The target is a DUF1127 domain-containing protein from Roseobacteraceae, and the sequence here may be just one domain of it. The site is mostly helical, with hydrophobic side chains set among charged ones, many of them acidic.

Target sequence: MAQALNATTQTLGFADRFAEFRKNLADRWARYRVYQETLAELSHLDDRDLLDLGMSRSQIRQVALEAAYGN

Starting binder, a nanobody (VHH): QVQLVETGGGLVQAGGSLRLSCAASGSISGILRMGWFRQAPGKEREFVATISRRRGSTYYADSVKGRFTISRDNGKNMVYLQMHSLKPEDTAIYYCAAGNAAVLDPPEFVNYWGQGTQVTVSS

Predicted starting complex, target first:
Amino acid sequence: MAQALNATTQTLGFADRFAEFRKNLADRWARYRVYQETLAELSHLDDRDLLDLGMSRSQIRQVALEAAYGN
Amino acid sequence: QVQLVETGGGLVQAGGSLRLSCAASGSISGILRMGWFRQAPGKEREFVATISRRRGSTYYADSVKGRFTISRDNGKNMVYLQMHSLKPEDTAIYYCAAGNAAVLDPPEFVNYWGQGTQVTVSS
Repeated sequence: MAQALNATTQTLGFADRFAEFRKNLADRWARYRVYQETLAELSHLDDRDLLDLGMSRSQIRQVALEAAYGN
Repeated sequence: QVQLVETGGGLVQAGGSLRLSCAASGSISGILRMGWFRQAPGKEREFVATISRRRGSTYYADSVKGRFTISRDNGKNMVYLQMHSLKPEDTAIYYCAAGNAAVLDPPEFVNYWGQGTQVTVSS
């Protein structure tokens, strides 16, 4: 019991911290890709389709940012 | 809020076909993509297919390419997954997914999930 608790509280060595760093970079890159792809898709829509989505062409960047990075 | 309801699951023999349907309701105007994921027992939920709601562009996982077809009801609130040449390894709970982003894979970009429908392919 105590050995498992100690292992839990001392979980992150250098290799573990490096793996966590790489995962965080990959997550940030994935969100950037989602932003870029959402931006591209919305930019190919005509003004009628954008209006049906409830936005103007000037809002495309804000909407893409929110889709990729928003809550 | 958006609700997704799947139908069409069931038991089918290997080599057989099934058609899944997903009905979306609620505040669906902001949805850019709909699609399907599946989860076999003891495995993680995996991407199957996606379709753009406005542009109709499709993308498939390699494991289902050529056997499954995703389609939509003319930009409306229905999405379908037609499955042919089913194999026992296709056995899973199939979930309808929808998102406000242009991608659904990886699944953390999915904003709405359905309850799932069971597909069982017997040998």

Numbering runs sequentially along each chain, without an antibody scheme. Every structure and binding outcome below comes from computation, not experiment. Each candidate is built on and compared with the parent sequence, the best design so far.

## Candidate 1: L32Y and V103A

Predicted affinity falls when L32Y in CDR1 is paired with V103A in CDR3. In the parent sequence, binder Leu32 rests against target Leu42 and Leu53, and binder Val103 against target Val34. The mutant cannot be placed reliably on the target, so its contacts offer no explanation.

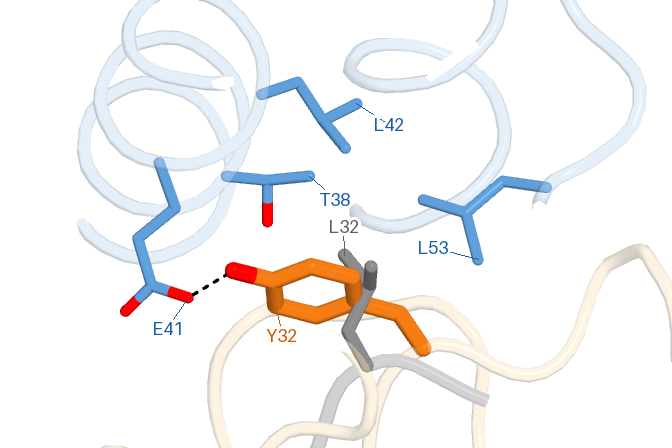
L32Y beside target Thr38, Glu41, Leu42 and Leu53, with the old side chain gray, the new one orange and target residues blue. Throughout, dashed lines are the polar contacts of just the one model drawn; the discussion ignores those that don't recur across predictions.

## Candidate 2: L32Y and N100V

Combining L32Y with N100V in CDR3 also lowers predicted affinity. Binder Asn100 only grazes target Thr38 and Ala67 beforehand, and again no dependable binding mode emerges. Tyrosine may be too bulky for the leucine's place, though neither candidate tests it alone.

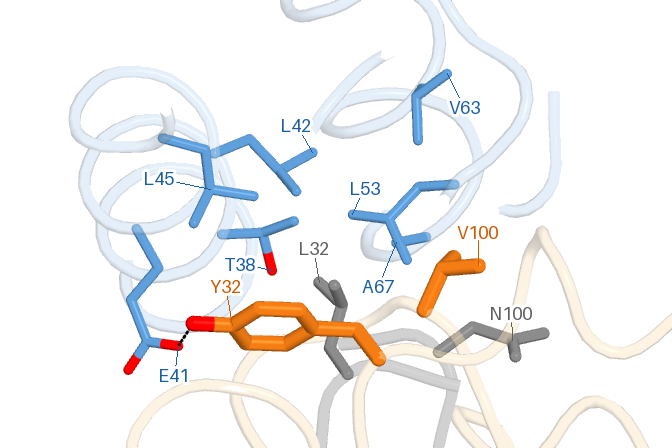
L32Y and N100V among target Thr38, Glu41, Leu42, Leu53 and Ala67.

## Candidate 3: R54L

R54L in CDR2 leaves predicted affinity about level, so the parent sequence stays. Binder Arg54 forms salt bridges with target Asp49 and Asp52 while lying against Leu45 and Leu53. Leucine keeps only the two hydrophobic partners, which suggests that the salt bridges add little net benefit.

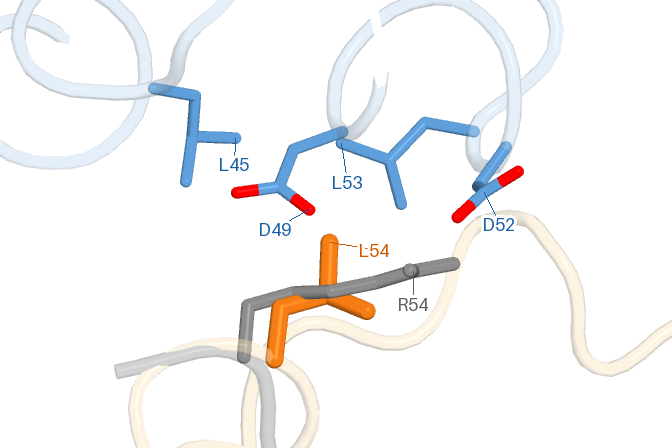
R54L with target Leu45, Asp49, Asp52 and Leu53.

## Candidate 4: N100I and E108Q

With N100I and E108Q, both in CDR3, predicted affinity rises, and the pair is carried forward. Binder Ile100 packs against target Glu66 and Ala67, whereas asparagine hardly reached the surface. Binder Gln108 hydrogen-bonds to target Asp27, replacing a close approach between negative charges. Either change could help. Meanwhile, binder Leu32 trades target Leu53 for Glu41.

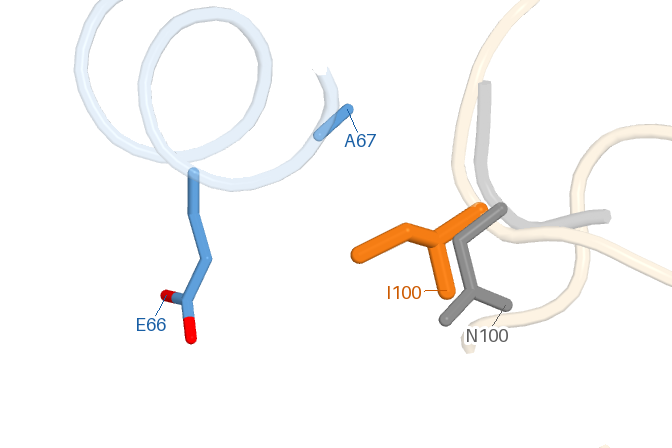
N100I next to target Glu66 and Ala67.

## Candidate 5: F109M

F109M in CDR3 makes predicted affinity fall sharply. Binder Phe109 lies against target Arg31 and Val34, but the methionine version has no trustworthy placement. A flexible chain probably cannot replace the broad, rigid face of the ring.

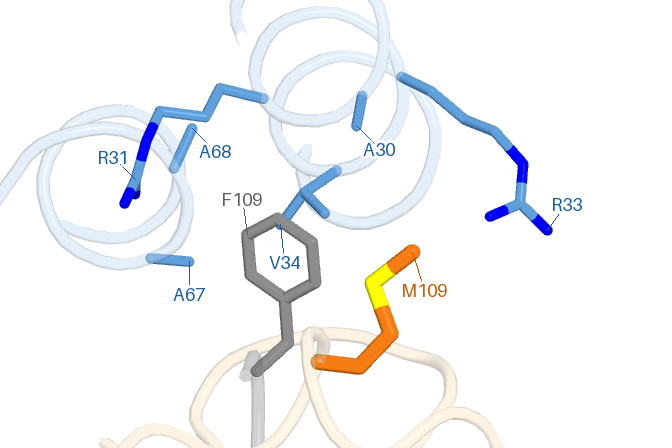
F109M near target Ala30, Arg31, Val34, Ala67 and Ala68.

## Candidate 6: A101G

A101G in CDR3 brings a large rise in predicted affinity and joins the parent sequence. Binder Ala101 brushes target Val34, Thr38 and Ala67, and glycine brushes only the last two. These contacts do not explain the gain. Losing the methyl group may let the loop adopt a more comfortable backbone shape.

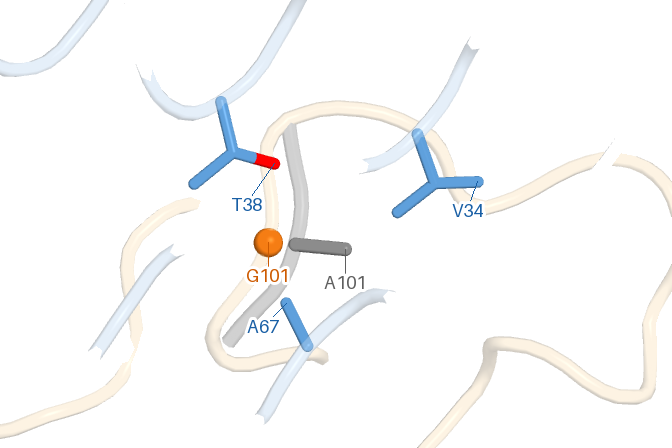
A101G with target Val34, Thr38 and Ala67.

## Candidate 7: I31V and I100V

Shortening two isoleucines, with I31V in CDR1 and I100V, sends predicted affinity steeply down. Binder residue 31 skims target Leu53 either way. Binder Val100 keeps target Ala67 but loses Glu66, and a new backbone hydrogen bond between binder Asp105 and target Arg33 does not compensate. Reduced packing at position 100 is a plausible cause, although the mutations are not tested separately.

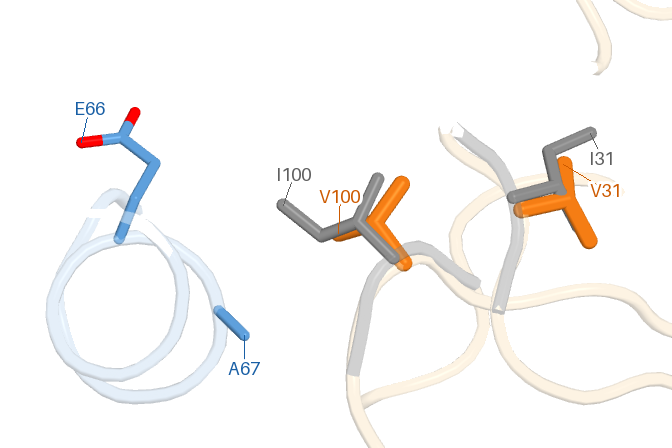
I100V and I31V, with target Glu66 and Ala67.

## Candidate 8: R54L and I100L

When R54L comes with I100L, predicted affinity falls a long way. Binder Leu54 gives up the salt bridges and retains only target Leu53. Binder Leu100 loses isoleucine's packing on target Glu66 and Ala67, merely grazing Thr38 and Ala67. Since R54L was neutral in an earlier background, the result hints that side-chain branching matters at position 100.

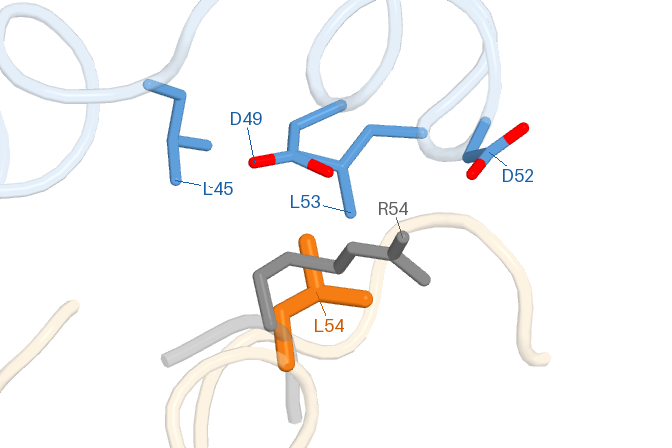
R54L beside target Leu45, Asp49, Asp52 and Leu53.

## Candidate 9: R54L and R55T

Replacing two CDR2 arginines through R54L and R55T barely moves predicted affinity, and neither mutation is kept. Binder Leu54 lacks the salt bridges but sits against target Leu45, Asp49 and Leu53. Binder Arg55 had leaned on target Leu45, while threonine only skims Glu41 and Leu45. Positive charge appears dispensable at these two positions.

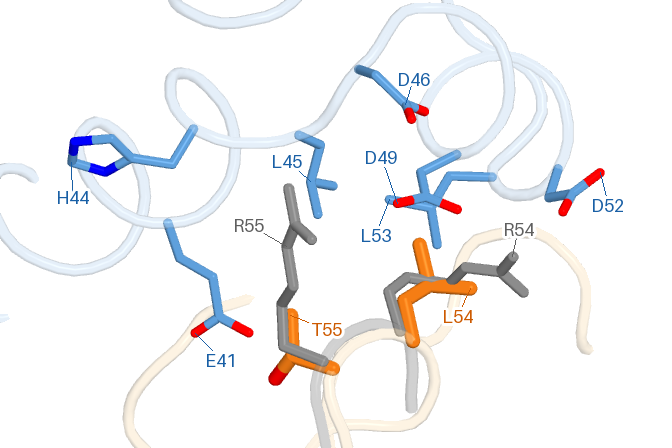
R54L and R55T near target Glu41, Leu45, Asp49, Asp52 and Leu53.

## Candidate 10: G30V and V103W

G30V in CDR1 and V103W together produce a large fall in predicted affinity. Binder residue 30 remains at the fringe of target Leu53. Binder Trp103 adds target Arg33 to valine's partners, Val34 and Glu37, but binder Arg55 loses target Leu45 and binder Ala102 loses target Glu41. The large ring may shift the nanobody, or the loop may need its glycine.

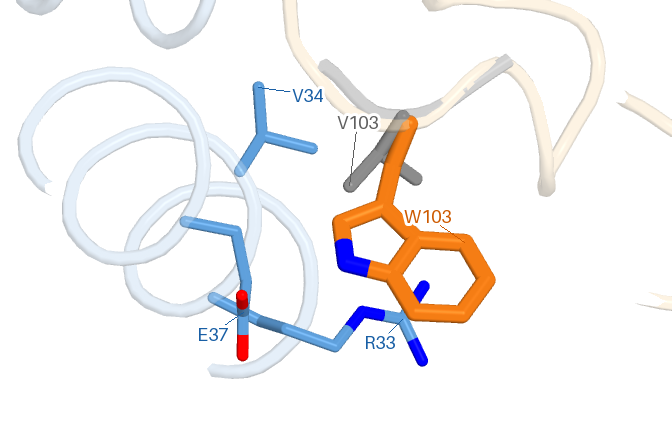
V103W with target Arg33, Val34 and Glu37.

## Candidate 11: R54H and V103I

After R54H and V103I, predicted affinity rises, and both enter the parent sequence. Binder His54 gives up the salt bridges and target Leu45, but still packs against Asp49 and Leu53 and hydrogen-bonds to Asp52. Binder Ile103 reaches target Arg33 as well as Val34 and Glu37, matching tryptophan's partners with much less bulk. Their separate contributions are unknown.

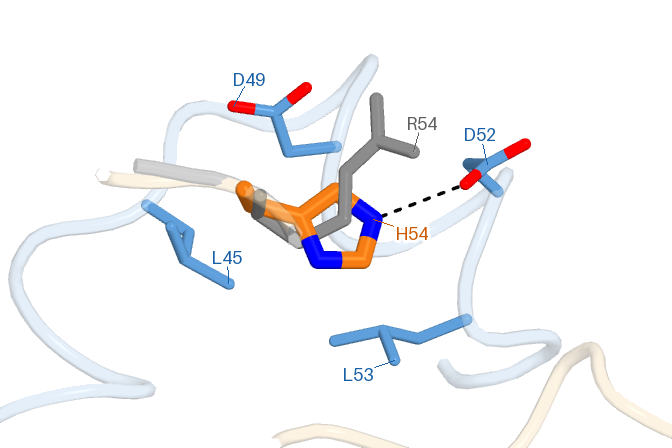
R54H among target Leu45, Asp49, Asp52 and Leu53.

## Candidate 12: L32M

L32M lowers predicted affinity. Binder Met32 meets target Glu41 and Leu42 just as leucine does, but the hydrogen bond from binder His54 to target Asp52 disappears. The longer, unbranched chain may subtly alter how the neighboring loop sits.

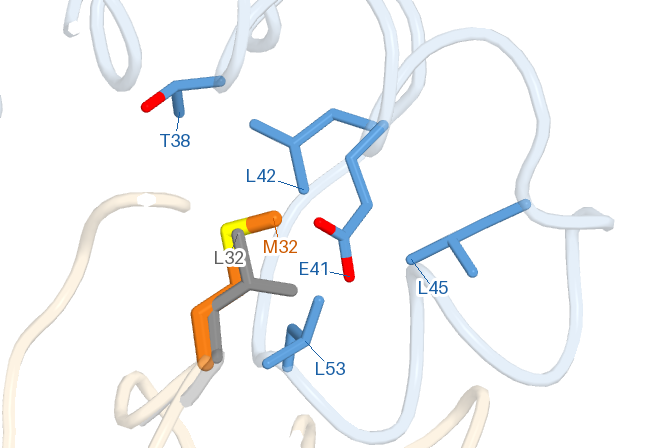
L32M beside target Thr38, Glu41, Leu42, Leu45 and Leu53.

## Candidate 13: L32R

With L32R, predicted affinity falls heavily. Binder Leu32 had nestled against target Glu41 and Leu42, and the mutant yields no reliable complex. Despite the nearby glutamate, a long, charged side chain probably suits this leucine-rich patch poorly.

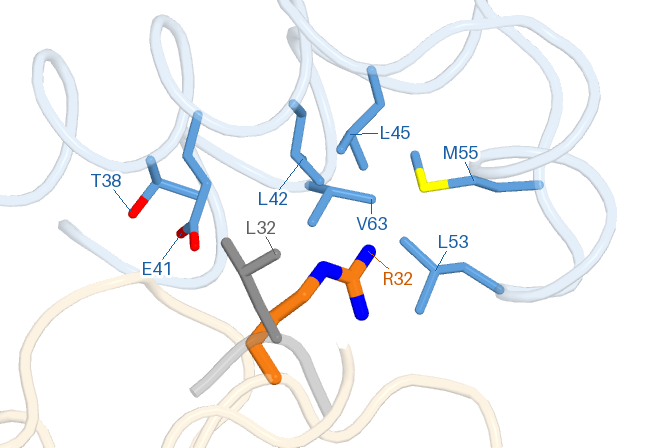
L32R near target Glu41, Leu42, Leu45, Leu53, Met55 and Val63.

## Candidate 14: H54V and F109L

H54V plus F109L causes a steep fall in predicted affinity. Binder Val54 keeps target Asp49 and Leu53 but cannot make histidine's hydrogen bond to Asp52, and binder Arg55 loses its contact with target Glu41. Binder Leu109 touches target Ala30, Arg31 and Val34, as phenylalanine did. Given F109M, the missing ring is a reasonable suspect, though H54V may share the cost.

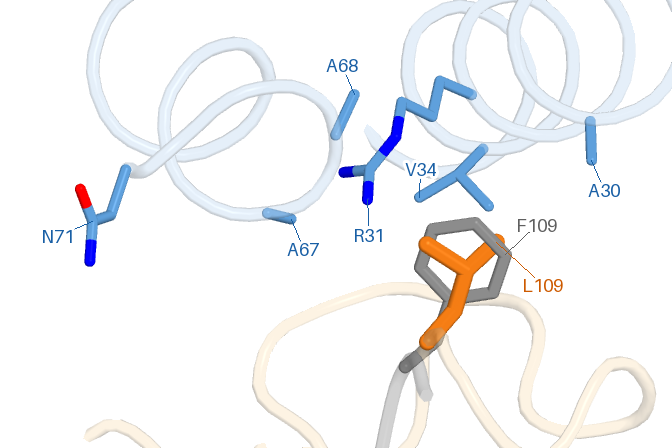
F109L with target Ala30, Arg31, Val34, Ala67, Ala68 and Asn71.

## Candidate 15: P106S

For P106S in CDR3, predicted affinity falls. Neither residue makes lasting contact with the target, yet binder Arg33 loses its salt bridge to target Glu41, and binder Gln108 its hydrogen bond to target Asp27. Proline restricts the backbone, so it may hold the loop in a shape that supports contacts elsewhere.

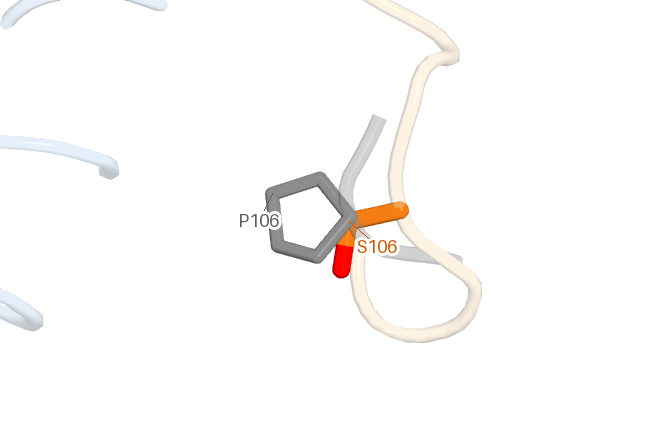
P106S, with no target residue close enough to draw.

## Candidate 16: S52N and I103D

S52N in CDR2 and I103D bring predicted affinity down. Binder Asn52 hydrogen-bonds to target Glu41, which serine only brushed. Binder Asp103 exchanges isoleucine's packing for a salt bridge with target Arg33, but sits near the like charge of Glu37.

Elsewhere, binder Asp105 gains a backbone hydrogen bond to target Arg33, and binder Phe109 reaches target Ala68. Binder His54 loses its bond to target Asp52, and binder Arg55 its packing on target Glu41. The new contacts apparently do not repay the losses and the charge repulsion.

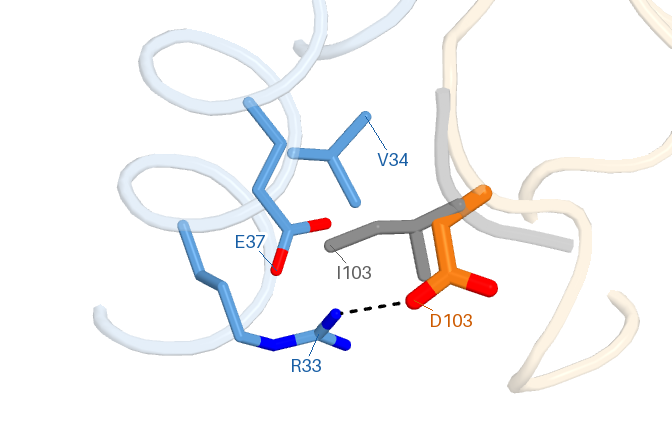
I103D next to target Arg33, Val34 and Glu37.

## The resulting design

Candidate 11 is the best overall, with predicted affinity far above the start and a confidently modelled interface. It carries R54H, N100I, A101G, V103I and E108Q.

Final sequence: QVQLVETGGGLVQAGGSLRLSCAASGSISGILRMGWFRQAPGKEREFVATISRHRGSTYYADSVKGRFTISRDNGKNMVYLQMHSLKPEDTAIYYCAAGIGAILDPPQFVNYWGQGTQVTVSS

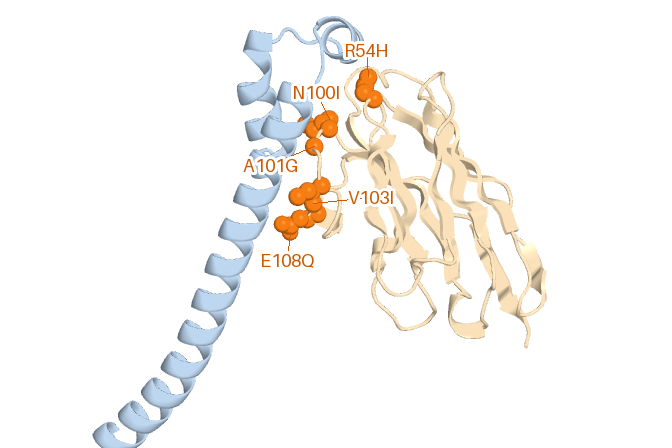
The final complex, with the target pale blue, the binder pale orange and side chains that differ from the start as orange spheres.

## What this target wants from a binder

The predictions favor a closely fitted, largely hydrophobic CDR3. Binder Ile100 covers target Glu66 and Ala67, binder Ile103 covers target Arg33, Val34 and Glu37, and the ring of binder Phe109 covers target Ala30, Arg31 and Val34. Small binder Ala102 fits against target Glu37, Thr38 and Glu41, with a backbone hydrogen bond to Thr38. Binder Gly101 and Pro106 are preferred, probably for loop shape. At binder position 108, the favored design has a neutral glutamine that hydrogen-bonds to target Asp27 and makes a backbone hydrogen bond with target Asn71.

In CDR1, the predictions prefer leucine at binder position 32 against target Glu41 and Leu42, beside the salt bridge from binder Arg33 to target Glu41. CDR2 is more forgiving: binder His54 combines packing with a hydrogen bond, and positions 54 and 55 need not be positively charged.

The modelled results argue against bulk or charge at binder position 32, removing the ring at 109 and replacing Pro106 with serine. Valine or leucine at 100 and tryptophan or aspartate at 103 also look unfavorable, though each appears only alongside another mutation.